# Minibinder variants against a DUF4440 domain-containing protein

Target sequence: METAEEELIQFEKQWNKAIVGNNVDEIAKFMSADWIIVGSDGITTKSAFLDSVRSGVVKHNRMDAEEMTVKVYENTGIVISLGTSAGAYNDQSFELYEWSSSTYIKKDQKWQCISTMVTAATQKTA

Starting binder sequence: SELQRFIREQQRRDQEELRRLRRLLREERAKGDGAEARPQTFIITQQIDSLLQQMRFFYEEYVLPQ

Predicted starting complex, target first:
Amino acid sequence: METAEEELIQFEKQWNKAIVGNNVDEIAKFMSADWIIVGSDGITTKSAFLDSVRSGVVKHNRMDAEEMTVKVYENTGIVISLGTSAGAYNDQSFELYEWSSSTYIKKDQKWQCISTMVTAATQKTA
Amino acid sequence: SELQRFIREQQRRDQEELRRLRRLLREERAKGDGAEARPQTFIITQQIDSLLQQMRFFYEEYVLPQ
Repeated sequence: METAEEELIQFEKQWNKAIVGNNVDEIAKFMSADWIIVGSDGITTKSAFLDSVRSGVVKHNRMDAEEMTVKVYENTGIVISLGTSAGAYNDQSFELYEWSSSTYIKKDQKWQCISTMVTAATQKTA
Repeated sequence: SELQRFIREQQRRDQEELRRLRRLLREERAKGDGAEARPQTFIITQQIDSLLQQMRFFYEEYVLPQ
């Protein structure tokens, strides 16, 4: 029997895989209609994010999670992840080491992400 | 010293990259109306934040103990 925590871990892993696949329709399945992502530049909407993938302006080629911390309260879940995302925007390479916090709701026995917030993570060096 | 040279070289490289990213951010912002964050500027600002964090870590690990 799979716990809600286990479901969310696998859900986010599948979402990350879809993002690296750069397939708009597959990526969109994990997100609520009103999903947003927040960083230091402010709020980016679901439609803006998906448009960038659709146009090829943004492509991901790697998303690796080192850690996931999950908190579940009834039909609400939060996944805090530490990991790397990499890809390109307009052919300019990027690689980001970040903490993320994604909030999920379960509706009709299906999870969906309603928001994600990211902040830079400190890399350990020798 | 070799340590001082190492410190100066790393700081120089980081400052050059920071200038590059800030230039790219200005260029990308000039293309938009500024009403909301776009994926390109989102990514560039996250790159800048990540670099600033690494520069702060480097300063604390190699410069302050001197």

All complexes are modeled, and all binding outcomes are predicted from them rather than measured.

## 1. Ile43Met/Gln47Val

With Ile43Met/Gln47Val, the binder is predicted to rank far below the starting design, which remains the working design. Binder Ile43 originally rests against target Val58, Tyr89 and Phe94, and binder Gln47 against target Phe94 and Leu96. The variant has no reliable bound arrangement. A poorer fit to this hydrophobic patch is plausible, but neither replacement can be singled out.

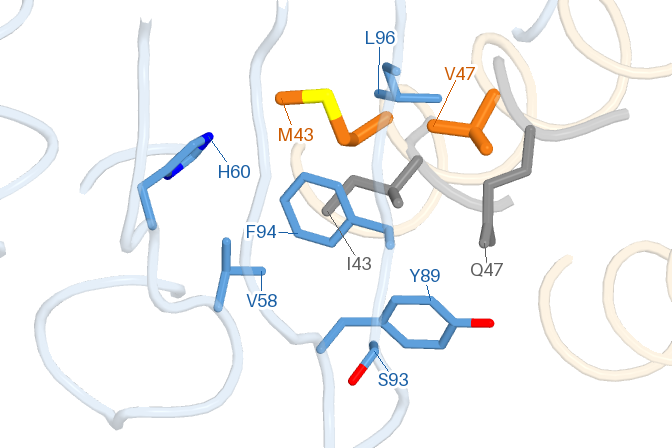
Ile43Met/Gln47Val overlaid on the earlier pose near target Val58, Tyr89, Phe94 and Leu96, with old side chains gray, new ones orange and target residues blue. These views use one predicted model apiece and draw its polar contacts as dashes; the text counts only contacts that most of the models share.

## 2. Pro39Met

The Pro39Met variant is predicted to bind more strongly and becomes the working design. In the binder's second helix, proline contacts target Thr44, Ala48 and Ser52, whereas methionine keeps Ser52 and reaches Phe49. Binder Gln40 and Gln47 gain contacts with target Asn90 and Tyr89, respectively. The benefit may come from greater hydrophobic reach, from removing a backbone-constraining proline, or both.

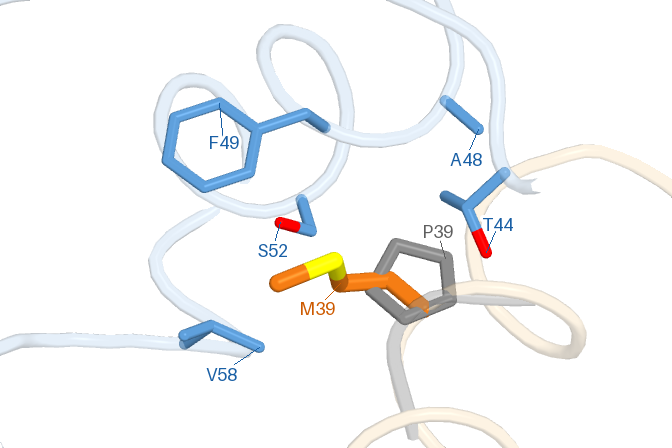
Pro39Met near target Thr44, Ala48, Phe49 and Ser52.

## 3. Ser50Val

For Ser50Val, the prediction is that binding is sharply down, and the working design stands. Binder Ser50 only grazes target Leu96 and Ala120, and the valine variant cannot be placed with confidence. These nonpolar neighbors do not explain the loss.

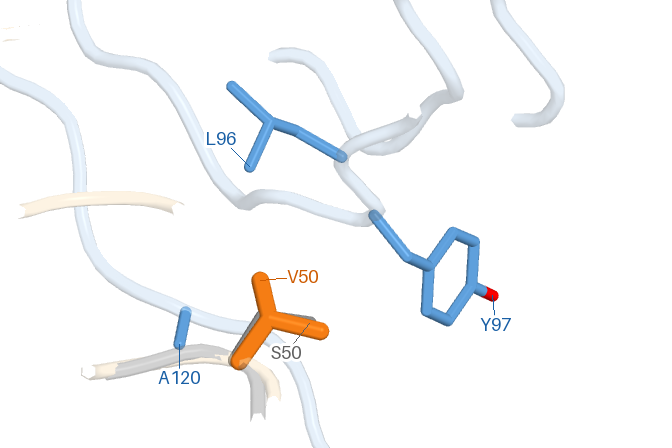
Ser50Val overlaid on the earlier pose near target Leu96, Tyr97 and Ala120.

## 4. Gln46Arg/Phe57Asp

The computed effect of Gln46Arg/Phe57Asp is to strengthen the interaction, and both replacements are carried forward. Binder Arg46 retains glutamine's packing against target Leu96 and Val118, gives up a hydrogen bond to the Ser40 backbone, and turns the hydrogen bond with Glu98 into a salt bridge. Its long aliphatic stem and positive tip appear suited to an acid flanked by nonpolar residues. Binder position 57 moves from target Thr125 to Thr122 and hydrogen-bonds to the Gln123 backbone. Either replacement could supply the gain.

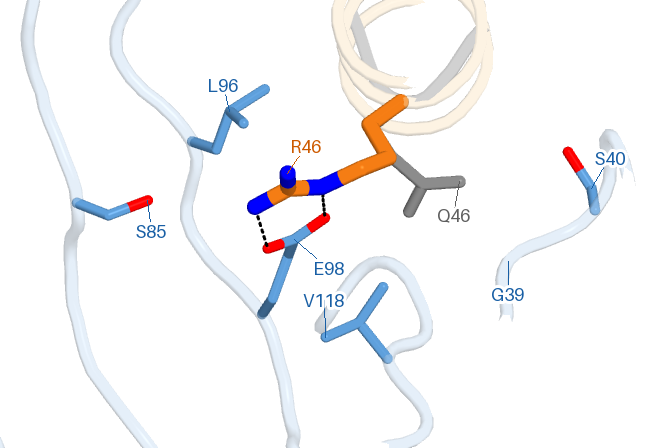
Gln46Arg near target Ser40, Leu96, Glu98 and Val118.

## 5. Met39Ile

Under Met39Ile, predicted binding is essentially unaffected, so methionine stays. Isoleucine preserves the contacts with target Phe49 and Ser52 and adds Val58, while binder Gln40 loses touch with target Val57 and Asn90. Either hydrophobic side chain seems acceptable here.

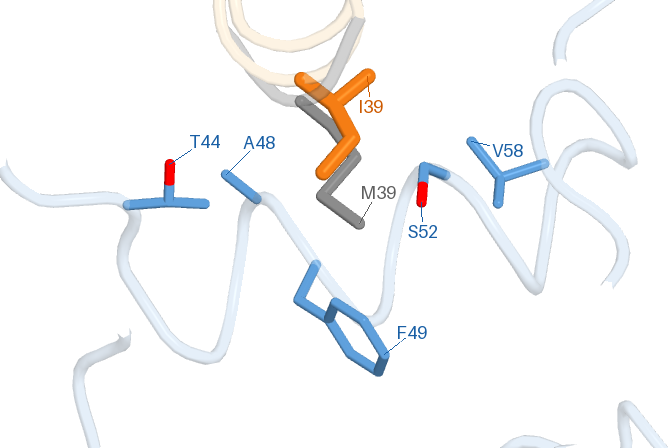
Met39Ile near target Phe49, Ser52 and Val58.

## 6. Arg46Asn/Asp49Asn

With Arg46Asn/Asp49Asn, the binder is expected to rank far below the working design, and the pair is dropped. Binder Arg46 forms the salt bridge to target Glu98, and binder Asp49 hydrogen-bonds to target Ser40. With both neutralized, no dependable complex emerges. Losing arginine's charge and length is a plausible cause, although the second replacement may contribute.

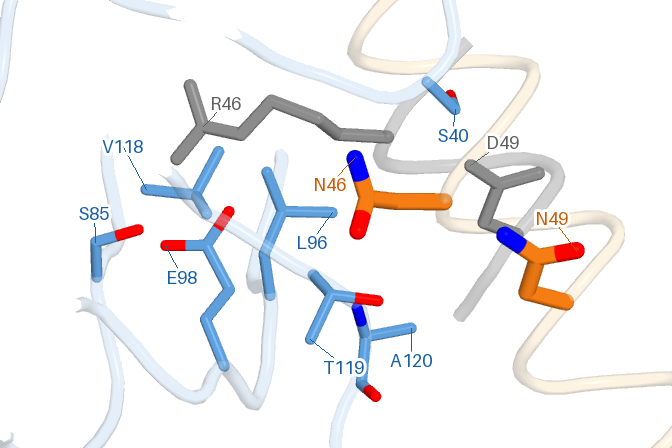
Arg46Asn/Asp49Asn near target Ser40, Leu96, Glu98 and Val118.

## 7. Gln40Ile/Ser50Val

The Gln40Ile/Ser50Val variant is modeled as binding more strongly and becomes the working design. Binder Ile40 loses glutamine's hydrogen bond to target Asn90 but still lies against Val57 and Tyr89, now with a wholly nonpolar side chain. Binder Val50 settles onto target Leu96 and Ala120, which serine only brushes.

Better hydrophobic matching may explain the gain, yet Ser50Val alone is strongly unfavorable in round 3. Its effect may therefore depend on binder Ile40, Arg46 or Asp57, all absent then, and the credit cannot be divided.

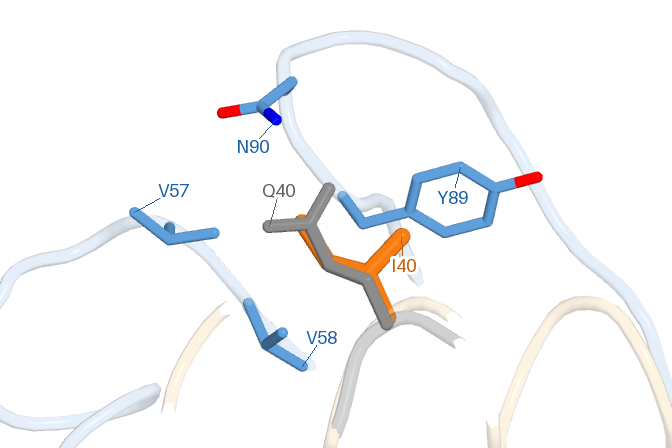
Gln40Ile near target Val57, Tyr89 and Asn90.

## 8. Arg46Glu/Asp57Lys

The call for Arg46Glu/Asp57Lys is that predicted binding is down, and neither charge reversal is kept. Binder Glu46 still contacts target Leu96 and Val118 and adds hydrogen bonds to Ser40, but brings a negative charge close to Glu98. Binder Lys57 retains contact with target Thr122 and the bond to the Gln123 backbone. Repulsion in place of the salt bridge is the likelier cause, though it is not isolated.

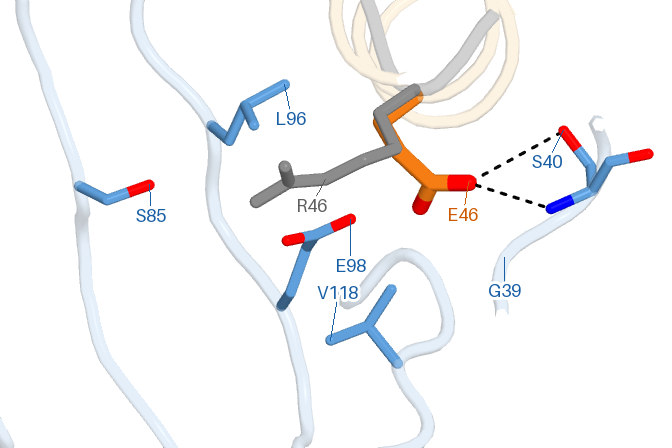
Arg46Glu near target Ser40, Leu96, Glu98 and Val118.

## 9. Phe42Ser/Arg46Trp

The predicted effect of Phe42Ser/Arg46Trp is to weaken the interaction greatly, so the working design is unchanged. Beforehand, binder Phe42 contacts target Ile37 and Thr44, and binder Arg46 pairs with target Glu98. The variant's placement is uncertain. Serine removes aromatic surface, and bulky, neutral tryptophan cannot form a salt bridge; either could matter.

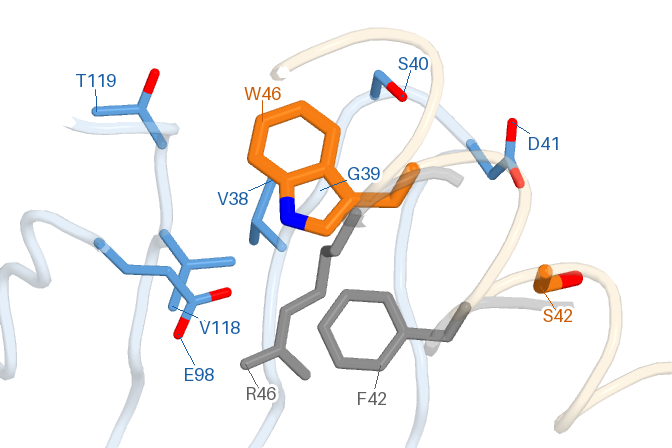
Phe42Ser/Arg46Trp near target Gly39, Ser40, Glu98 and Val118.

## 10. Ala35Pro/Thr41Ile

Under Ala35Pro/Thr41Ile, computed binding is about the same, and neither replacement is adopted. Binder Pro35 meets target Ala48 and Asp51 as alanine does, while binder position 41 only skims target Asp41 with either side chain. Neither finds a new partner, which fits the outcome.

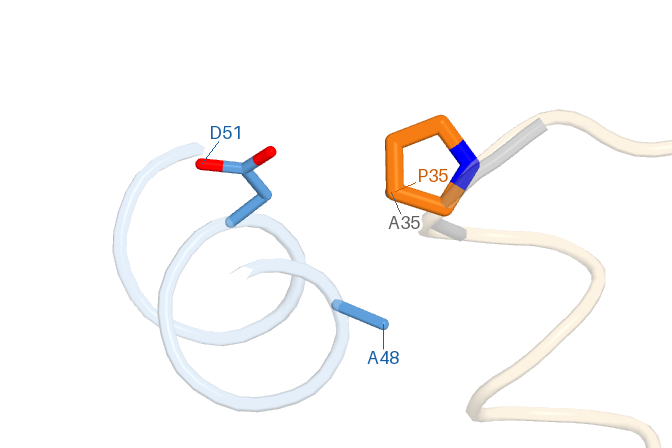
Ala35Pro near target Ala48 and Asp51.

## 11. Ala35Trp/Met39Thr

With Ala35Trp/Met39Thr, the binder is predicted to rank alongside the working design, which is retained. Binder Trp35 extends beyond target Ala48 and Asp51 to Ser52, Ser55 and Val57. Binder Thr39 trades target Phe49 for Ala48, and binder Glu36 loses its hydrogen bond to target Ser55. Gains and losses may cancel, or each may be small.

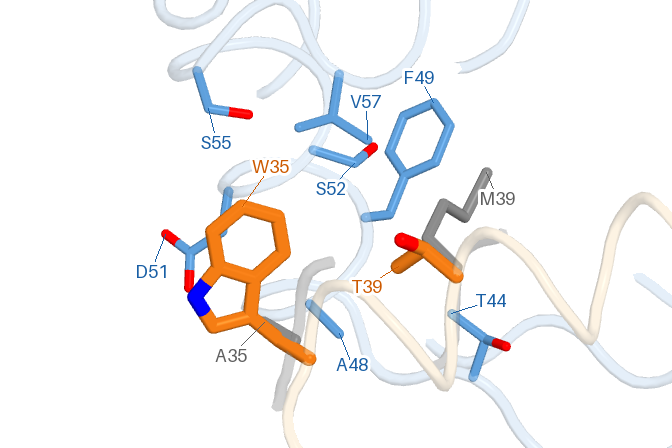
Ala35Trp/Met39Thr near target Ala48, Phe49, Asp51, Ser52 and Ser55.

## 12. Ile44Leu

The Ile44Leu variant is expected to bind about as strongly, and isoleucine remains. Both isomers lean on target Tyr89, suggesting that this contact is insensitive to where the side chain branches.

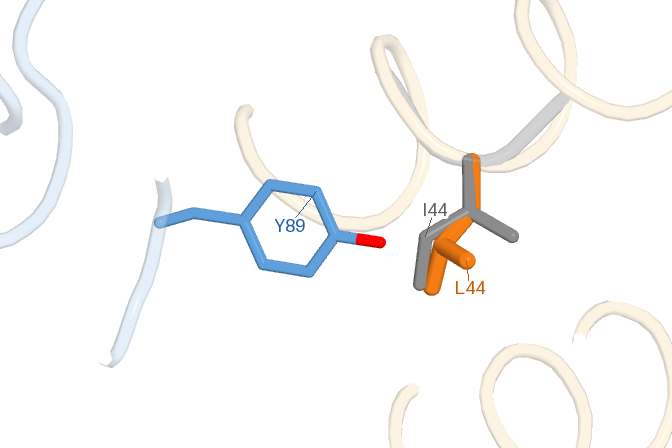
Ile44Leu beside target Tyr89.

## 13. Thr45Tyr

For Thr45Tyr, predicted binding is flat, and threonine is kept. Both residues contact target Asp41, and binder Phe42 gains a contact with target Val118. The aromatic ring itself reaches nothing new and apparently adds little beside this acidic loop residue.

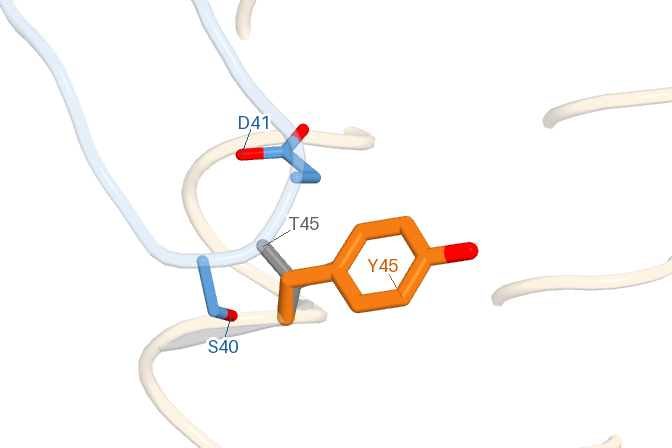
Thr45Tyr near target Ser40 and Asp41.

## 14. Ile44Tyr/Arg46Asn

The modeled effect of Ile44Tyr/Arg46Asn is to weaken the interaction severely, and the pair is discarded. Binder Tyr44 maintains contact with target Tyr89. Binder Asn46 still touches target Leu96, but loses Val118 and offers Glu98 only a hydrogen bond. Asparagine here also accompanies the large loss in round 6, which implicates the shorter, neutral side chain without excluding a cost from tyrosine.

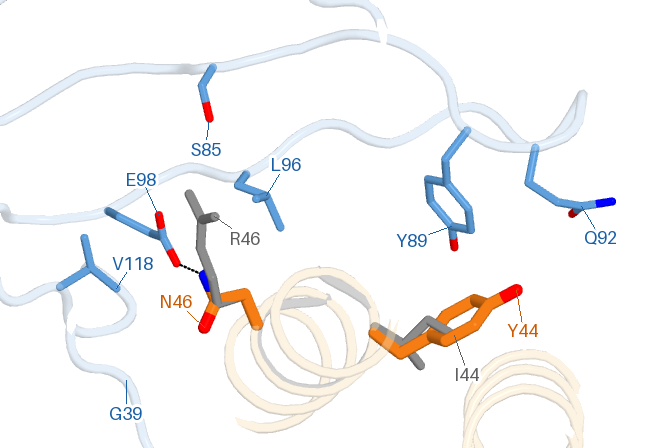
Ile44Tyr/Arg46Asn near target Tyr89, Leu96, Glu98 and Val118.

## 15. Glu16Arg/Gln47Met

Under Glu16Arg/Gln47Met, predicted binding is little changed, and the working design stands. Binder position 16, in the first helix, makes no lasting target contact with either charge. Binder Met47 keeps the packing against target Phe94 and Leu96 but loses glutamine's hydrogen bonds to Tyr89 and the Ser93 backbone, so those bonds appear dispensable.

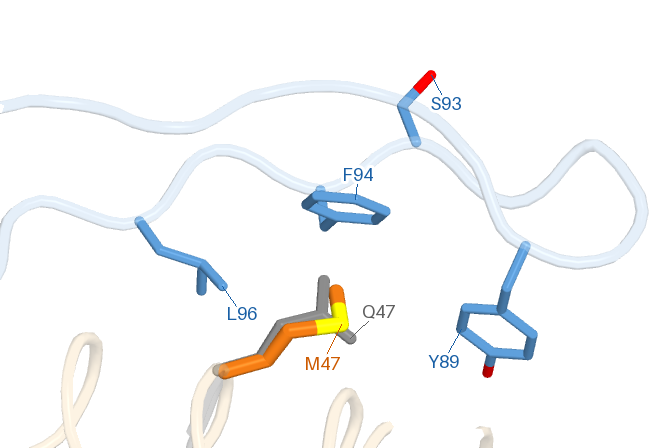
Gln47Met near target Tyr89, Ser93, Phe94 and Leu96.

## 16. Leu24Gln/Ala35Ile

With Leu24Gln/Ala35Ile, the binder is computed to rank level with the working design, and neither replacement is retained. Binder Gln24 hydrogen-bonds to target Tyr89 and Gln92, which leucine hardly reaches, but binder Arg20 loses its own bond to target Gln92, possibly an even exchange. Binder Ile35 contacts target Ala48 and Asp51 just as alanine does.

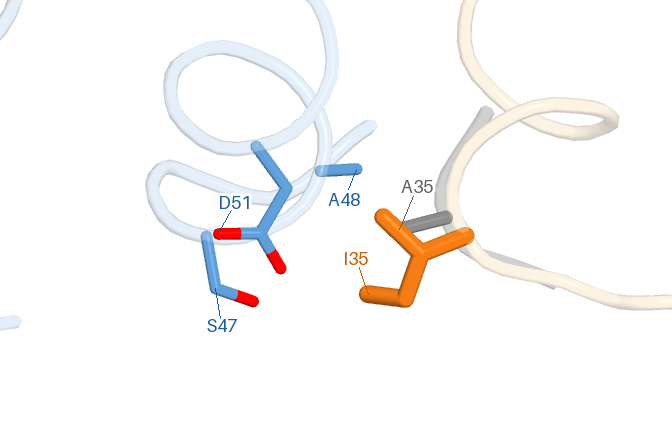
Ala35Ile near target Ser47, Ala48 and Asp51.

## 17. Ala35Leu/Phe42Ala

The Ala35Leu/Phe42Ala variant is predicted to bind about as strongly and is not carried forward. Binder Leu35 adds a contact with target Ser47, while binder Ala42 loses target Ile37 and only grazes Asp41 and Thr44. Unless leucine compensates, the phenyl ring contributes little, which points toward Arg46Trp as the larger liability in round 9.

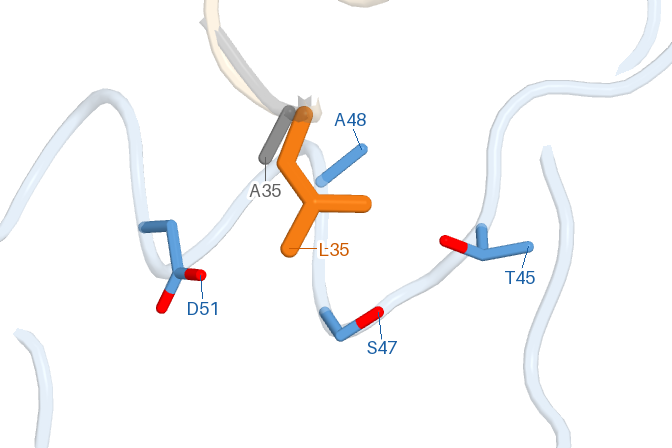
Ala35Leu near target Ser47, Ala48 and Asp51.

## Final design and target preferences

The best design overall is that of round 7, Pro39Met/Gln40Ile/Gln46Arg/Ser50Val/Phe57Asp, which is predicted to bind far better than the start and has a confidently modeled interface.

Final binder sequence: SELQRFIREQQRRDQEELRRLRRLLREERAKGDGAEARMITFIITRQIDVLLQQMRDFYEEYVLPQ

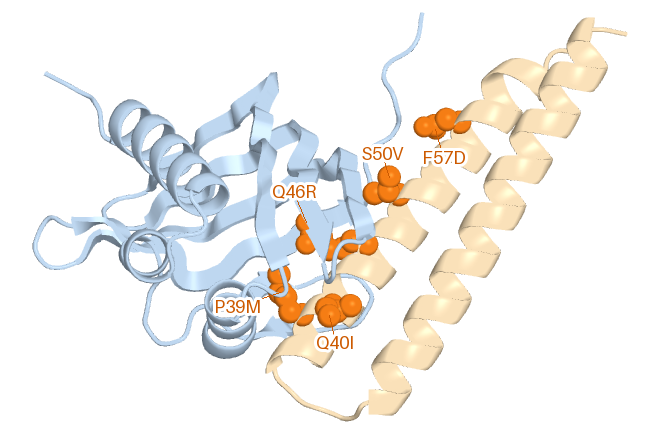
The final complex, with the target pale blue, the binder pale orange and side chains that differ from the start as orange spheres.

The predictions favor an interface carried by the binder's second helix. Nonpolar side chains at binder positions 39, 40, 43 and 44 cover target Phe49, Val57, Val58, Tyr89 and Phe94, with methionine or isoleucine serving at 39 and isoleucine or leucine at 44. Binder position 46 favors long, positive arginine beside target Glu98, although it is never varied alone, and binder position 47 accepts glutamine or methionine against target Phe94 and Leu96. The favored design also pairs binder Asp49 with target Ser40, binder Asp57 with the target Gln123 backbone, and binder Val50, depending on context, with target Leu96 and Ala120.

The predictions argue against proline at binder position 39, against asparagine, glutamate or tryptophan at 46 in the combinations tried, and against Ile43Met/Gln47Val. Added bulk at binder positions 35, 41 and 45 brings no evident benefit.